# Shaping a nanobody against a YwqK family antitoxin

The target is a YwqK family antitoxin from a Nocardia toxin-antitoxin system, possibly a single domain of it.

Target sequence: MKRIDLAVDAVSYADDQRLEHDGEPFTGEVVEQVGGQLVSQQFYVDGIAHGPEREWWADGGRKAEGEMRHGMPVGVHRFWHRNGQLAEEREFDDAGRMIRRRKWDENGDPVEIAAGRRARRGI

Starting nanobody: QVQLVESGGGSVQAGGSLRLSCAASGKSFLFKGFGWFRQAPGKEREGVAALQTRFGDTYYADSVKGRFTVSLDNAKNTVYLQMNSLKPEDTALYYCAAVFRNLDEEGWEEEFKYWGQGTQVTVSA

This is the structural model for those sequences.
């Protein structure tokens, strides 16, 4: 599987915003490293985000995990506080619409999400 | 390889409005976060506002909440900062910033890797 490192590799975009590498739609892994530490990992098929996405804090702790399908988030995307406690879950339907969101503070206590105000709308 | 170019700065009287723009090029459709920062003379650079591109979340410094709005035009890959009810304390050099990683509410100010050269905003009493 081919790999693009965002710090060093050149990329371009087709008119339809597909990611291209060496003049072709890219299939493979896209990563970012800081000081040799992997901090971001994404996967593409024919220039479109498809597959797992992972992020890490600079110390190597997990920061985010989720899945993309045909350029859209699907399933449950999880985010962690720097101390390793689960911070947030966002659940998406097959159309990439957020259908549930839950948050926790650094102690693992649930955090209320303000409903019906400036909260981001699903679909 | 990444270029961020700010525009829209200028001088305005207190109570006025300005809209800053930041055009991103290069690997710009891979950015998951955009931010606006400002630095007044003799002070540390501080975060003003940020936007997460994948999910649309926005974050604001307490000092600008309700007055400033960050937004993104996906088609142009251009991020905006609408600044209303400007105060002399908002006088600063404003920078656009970007990152390939998701932002979080607690630490968004510390995540940005790519920076523009800045645009000056001056608010007179």
């Amino acid at each position: 599987m081919k790999r693009i490192d965002l710090a060093v590799d050149a990329v371009s975009y087709a008119d339809d915003q597909r990611l291209e590498h060496d003049g072709e739609p890219f299939t493979g892994e896209v990563v970012e490293q800081v000081g040799g530490q992997l901090v971001s990992q994404q996967f593409y098929v024919d220039g479109i985000a498809h597959g797992p996405e992972r992020e890490w804090w600079a110390d190597g702790g997990r920061k985010a995990e989720g899945e993309m399908r045909h350029g859209m988030p699907v399933g449950v995307h999880r985010f962690w506080h720097r101390n390793g406690q689960l911070a947030e879950e966002r659940e998406f339907d097959d159309a990439g619409r957020m259908i549930r969101r839950r948050k926790w503070d650094e102690n693992g206590d649930p955090v209320e999400i303000a409903a019906g105000r400036r909260a981001r709308r699903g679909i | 390889q990444v270029q961020l170019v700010e525009s829209g700065g200028g001088s305005v009287q207190a109570g006025g409005s300005l809209r800053l723009s930041c055009a991103a090029s290069g690997k710009s459709f891979l950015f998951k976060g955009f931010g606006w920062f400002r630095q007044a003379p003799g002070k540390e650079r501080e975060g003003v506002a940020a936007l997460q591109t994948r999910f649309g979340d926005t974050y604001y410094a307490d000092s600008v909440k309700g007055r400033f709005t960050v937004s993104l035009d996906n088609a142009k890959n251009t991020v905006y900062l609408q600044m209303n009810s400007l105060k002399p304390e908002d006088t600063a050099l404003y920078y656009c910033a970007a990152v390939f990683r998701n932002l979080d509410e607690e630490g968004w100010e510390e995540e940005f890797k790519y920076w523009g050269q800045g645009t000056q905003v001056t608010v007179s009493a």

The site is mostly strand surface, mixing aromatics (Y13, F79, F92), acids (E32, E53, E55) and bases (K63, R90, K103), with further residues from loops. Numbering is sequential along each chain and follows no antibody scheme.

All structures and binding changes here are computational predictions, not observations. Each trial makes swaps in the template, the best nanobody so far, and is compared with it. Residues are the nanobody's unless marked as the target's.

## Trial 1: G56I and G107T

G56 in CDR2 has no lasting target contact, and G107 in CDR3 only grazes target R82. Predicted affinity decreases. Neither new side chain engages the target, and E111 loses its salt bridge to target R82. Branched residues may restrict loop shapes that glycine allows.

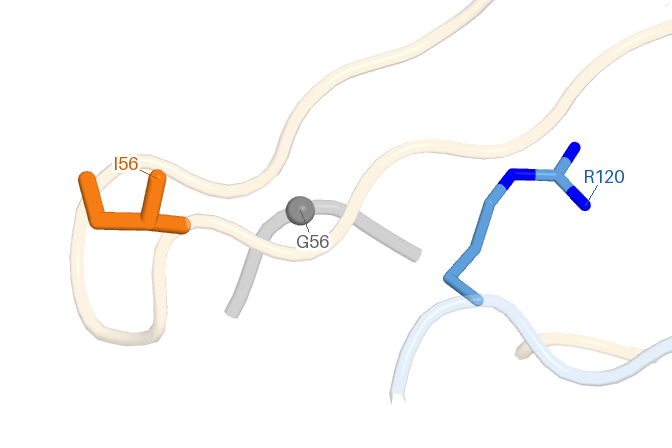
G56I near target R120, with the old side chain gray, the new one orange and target residues blue. In every panel, a dashed line is a polar contact in that particular model; the text counts only contacts that most of the models share.

## Trial 2: F55W and E106S

F55 in CDR2 rests against target P73, F79, R90 and F92. E106 in CDR3 hydrogen-bonds to target H81 but lies near the like-charged target E106. Predicted affinity is essentially unchanged, so the template stays. W55 keeps the packing except at target P73, and S106 sheds both the hydrogen bond and the repulsion. Some CDR1 contacts with target Y13 and Q17 also go. Gains and losses may cancel.

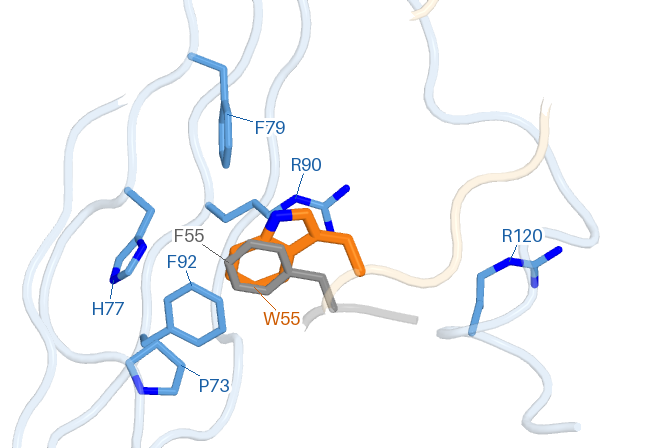
F55W among target P73, F79, R90 and F92.

## Trial 3: R101H and E111F

In CDR3, R101 pairs with target E32 and lies against target V39 and E55, close to the positive target K63. E111 forms salt bridges with target K63 and R82. The calculation strongly disfavors these swaps and cannot place the nanobody reliably. Losing either charge could be responsible.

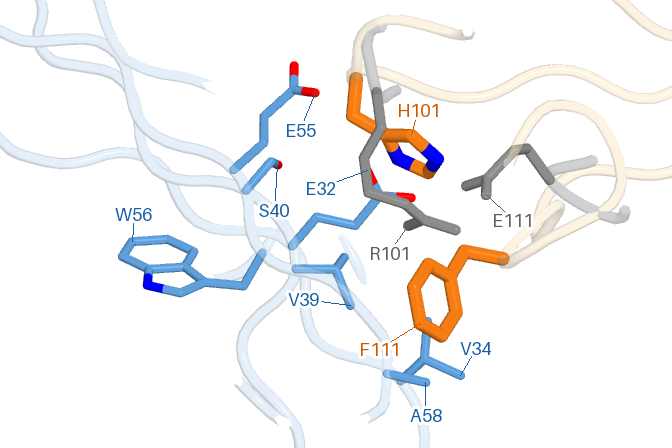
R101H and E111F, with target E32, V39 and E55.

## Trial 4: E106D and Y114Q

E106 hydrogen-bonds to target H81, while Y114 in CDR3 brushes target L6 and E32. The modelled interface deteriorates sharply. The shorter D106 loses the hydrogen bond yet stays near target E106, and Q114 makes no lasting contact. K27 loses hydrogen bonds to target D9 and Y13, and K113 its salt bridge to target E32. Perhaps the tyrosine helps position neighboring loops.

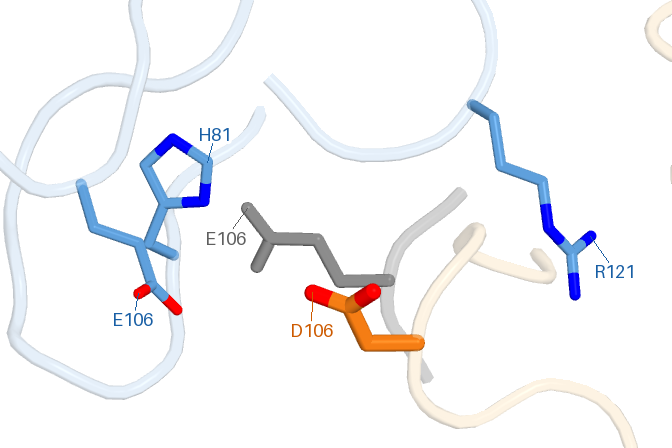
E106D beside target H81 and E106.

## Trial 5: F100I and E106F

F100 in CDR3 sits against target L6 and E32, and E106 reaches target H81. Predicted affinity decreases steeply, with no dependable binding pose. Isoleucine may fit poorly where a flat ring lay, or phenylalanine may not suit the polar surroundings of position 106.

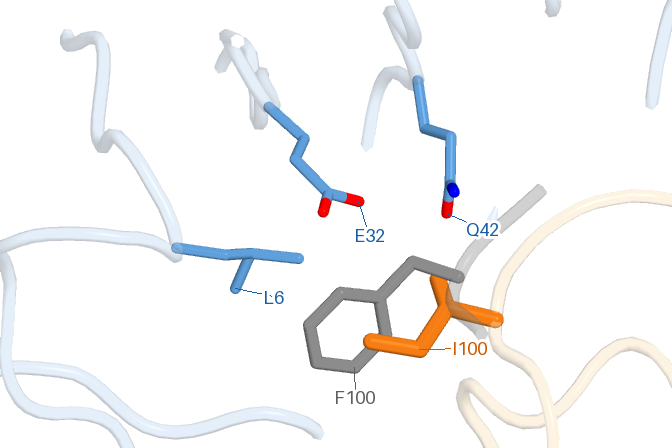
F100I with target L6, E32 and Q42.

## Trial 6: D57W and E110Y

D57 in CDR2 forms salt bridges with target R90 and R101, whereas E110 in CDR3 has no persistent partner. This pair is heavily disfavored by the calculation, and the pose becomes uncertain. Removing an acid from beside the arginines is the likelier cause, though E110Y may contribute.

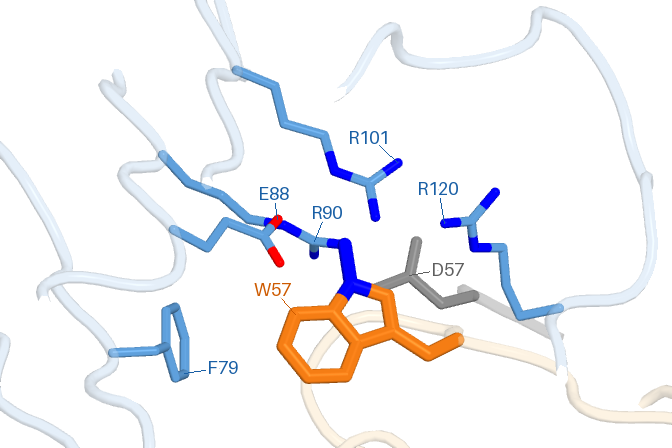
D57W near target E88, R90 and R101.

## Trial 7: L30N and F55D

L30 in CDR1 makes a backbone hydrogen bond to target Y13, and F55 covers the patch around target F79 and F92. The modelled interface deteriorates. N30 merely skims target E53, while D55 gives up the packing and approaches the negative target E88. The nanobody shifts: R54 gains contacts with target F79, E88 and R90, but K27 loses target L6, D9 and V11. A small acid probably substitutes poorly for a ring here.

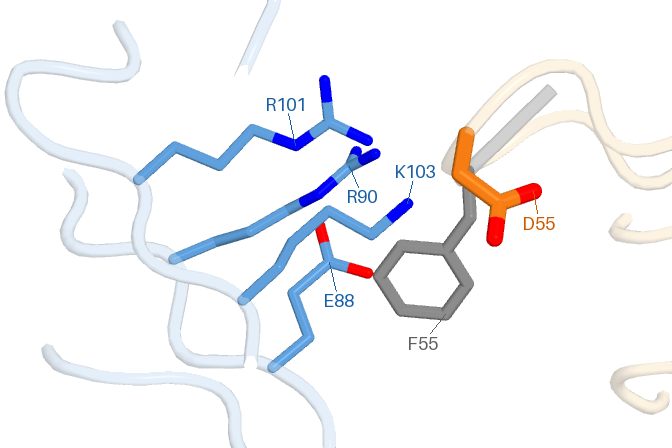
F55D near target E88, R90, R101 and K103, with the old binder overlaid on the new pose.

## Trial 8: D57Y and K113L

D57 pairs with target R90 and R101, and K113 in CDR3 with target E32. A large decrease in predicted affinity follows, and no trustworthy pose emerges. Both swaps remove salt bridges, so their effects cannot be separated, although the result echoes trial 6.

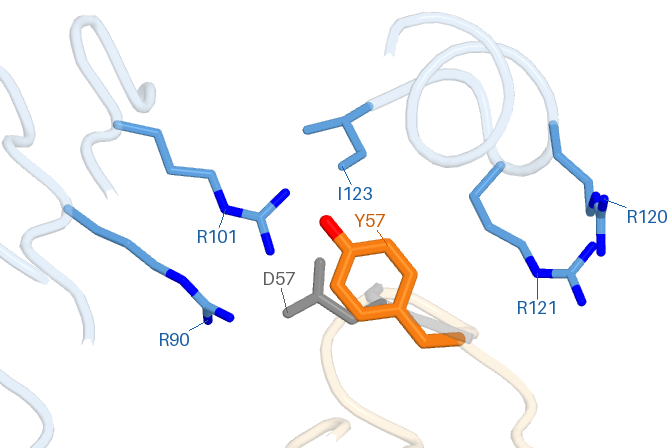
D57Y near target R90 and R101.

## Trial 9: L30Y and K32Y

In CDR1, the L30 backbone bonds to target Y13, and K32 bridges target E53 and E55. The calculation strongly disfavors the tyrosines, leaving the binding geometry unresolved. Tyrosine cannot supply lysine's charge to those acids, and the added bulk may crowd the loop.

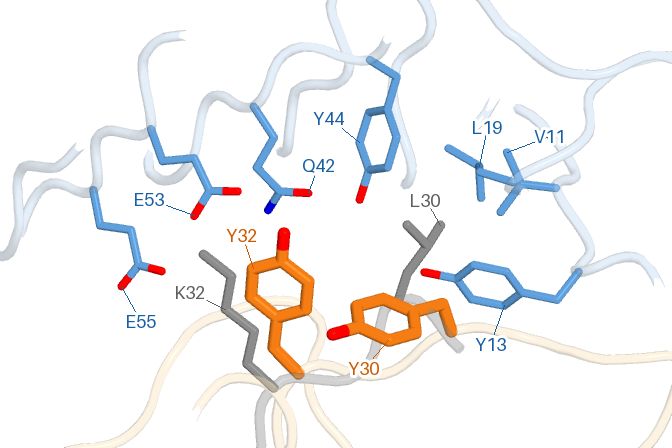
L30Y and K32Y, with target Y13, E53 and E55.

## Trial 10: F29L and N102H

F29 in CDR1 lies against target Y13 and Q17, its backbone bonding to Y13. N102 in CDR3 makes backbone hydrogen bonds to target E55 and K63, adds a side-chain bond to E55, and nestles against target E55 and F79. Predicted affinity increases, and this design becomes the template.

L29 preserves the phenylalanine's contacts. H102 keeps the backbone bonds and the packing with target F79 but drops the other E55 contacts, and L30 loses its bond to target Y13. Histidine's ring may suit F79, but the contacts alone do not explain the gain.

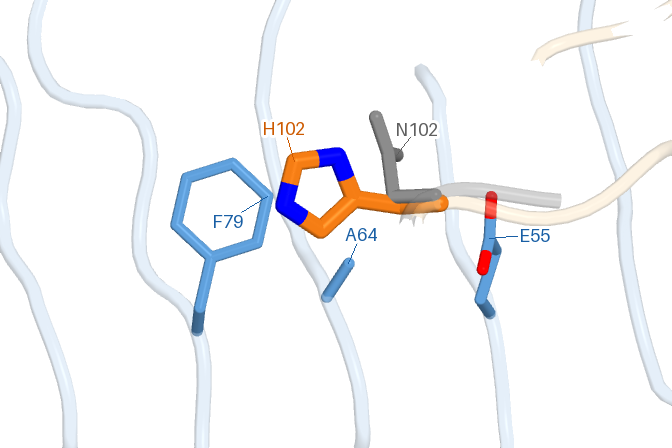
N102H with target E55, A64 and F79.

## Trial 11: S28R and L29F

S28 in CDR1 only grazes target Y13, while L29 contacts target Y13 and Q17. The modelled interface neither improves nor deteriorates appreciably, and the template is kept. R28 remains peripheral, F29 makes the same contacts as leucine, and K27 loses its backbone bond to target Y13. This hints that N102H mattered more in trial 10, though S28R clouds the comparison.

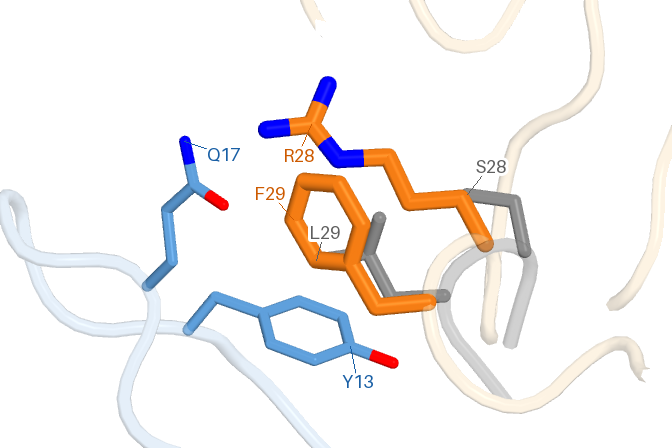
L29F and S28R beside target Y13 and Q17.

## Trial 12: E106K and K113D

E106 bonds to target H81 while facing target E106, and K113 pairs with target E32. The calculation favors these charge reversals, and both enter the template. K106 gives up the H81 bond but turns repulsion into a salt bridge with target E106. D113 does the opposite, placing an acid near target E32. The new bridge plausibly outweighs the lost one, but neither swap is tested alone.

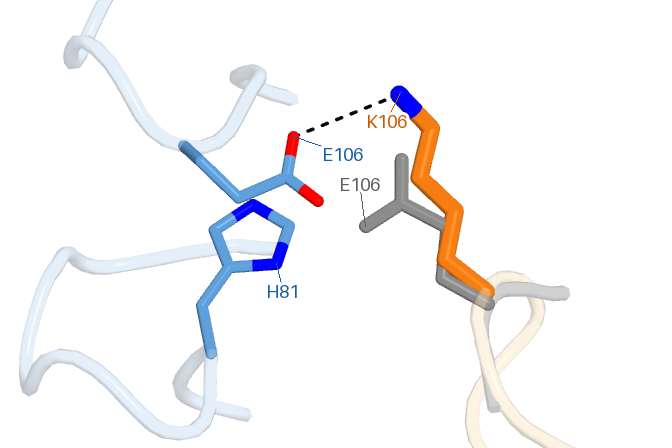
E106K beside target H81 and E106.

## Trial 13: S28A and R54I

S28 lightly touches target Y13. R54 in CDR2 pairs with target E53 and leans on target M68. Predicted affinity decreases. Neither replacement holds a target contact, and K27 loses its packing with target L6. New packing of H102 with target E55 and D104 with target W57 apparently cannot compensate. The missing arginine is the likelier cause.

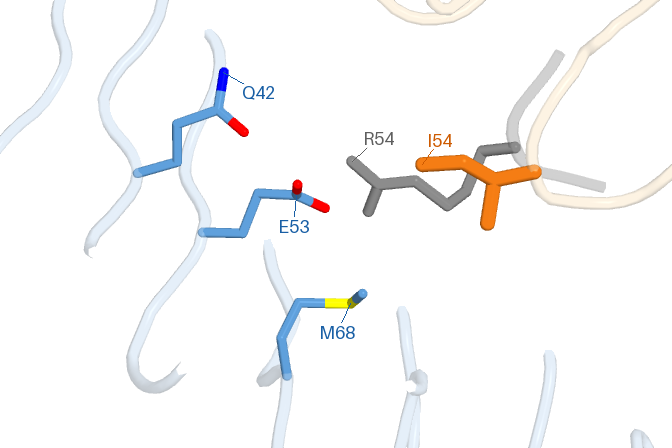
R54I with target Q42, E53 and M68.

## Trial 14: D57P and F100M

D57 bridges target R90 and R101 despite the nearby target E88, and F100 contacts target L6 and E32. The modelled interface deteriorates severely, yielding no reliable placement. Proline removes the charge and constrains the backbone, while methionine replaces a rigid ring with a flexible chain. Either could be costly.

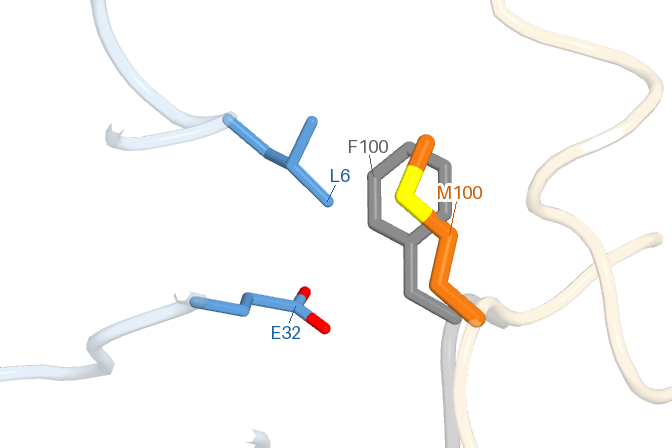
F100M beside target L6 and E32.

## Trial 15: S28E and R101M

S28 sits at the edge of target Y13, while R101 pairs with target E32 and lies along target V39 and E55. Predicted affinity decreases greatly, and the pose is left in doubt. Methionine offers length without charge, so, as in trial 3, the lost salt bridge is a reasonable suspect.

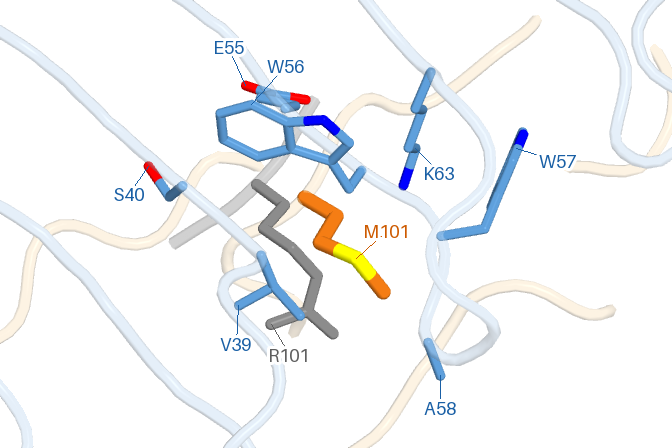
R101M with target V39, E55 and K63.

## What the predictions favor

The best design is the template from trial 12, carrying F29L, N102H, E106K and K113D. Its predicted affinity is far above the starting nanobody's, and its interface is modelled with confidence.

Final nanobody: QVQLVESGGGSVQAGGSLRLSCAASGKSLLFKGFGWFRQAPGKEREGVAALQTRFGDTYYADSVKGRFTVSLDNAKNTVYLQMNSLKPEDTALYYCAAVFRHLDEKGWEEEFDYWGQGTQVTVSA

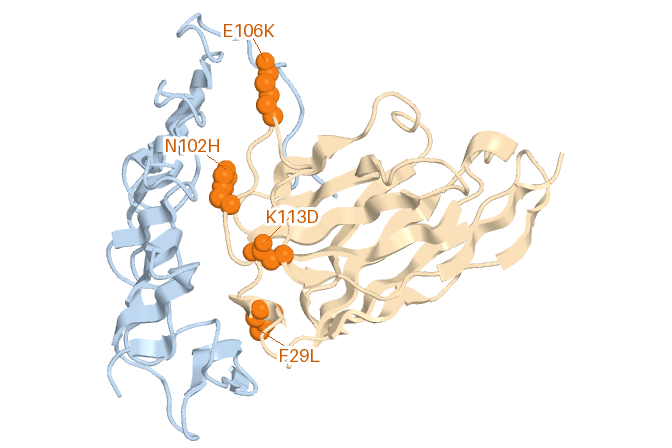
The final complex, with the target pale blue, the binder pale orange and the changed side chains as orange spheres.

Because swaps come in pairs, preferences at single positions are inferences. The predictions favor matching the target's charges: K32 and R54 for its E53/E55 patch, R101 for its E32, and K106 for its E106. Its basic residues call for acids, with D57 facing target R90 and R101, E105 facing target K103, and E111 facing target K63 and R82. The salt bridge from position 113 appears dispensable.

For packing, the predictions favor an aromatic at 55 over target F79 and F92, phenylalanine at 100 against target L6, and histidine at 102 beside target F79. Leucine or phenylalanine serves at 29 against target Y13, with K27 holding the neighboring target loop.

Avoid uncharged replacements at 32, 54, 57, 101 and 111, and an acid at 55. Be cautious with G56, G107 and Y114, which have little target contact yet are replaced only in designs the calculation disfavors.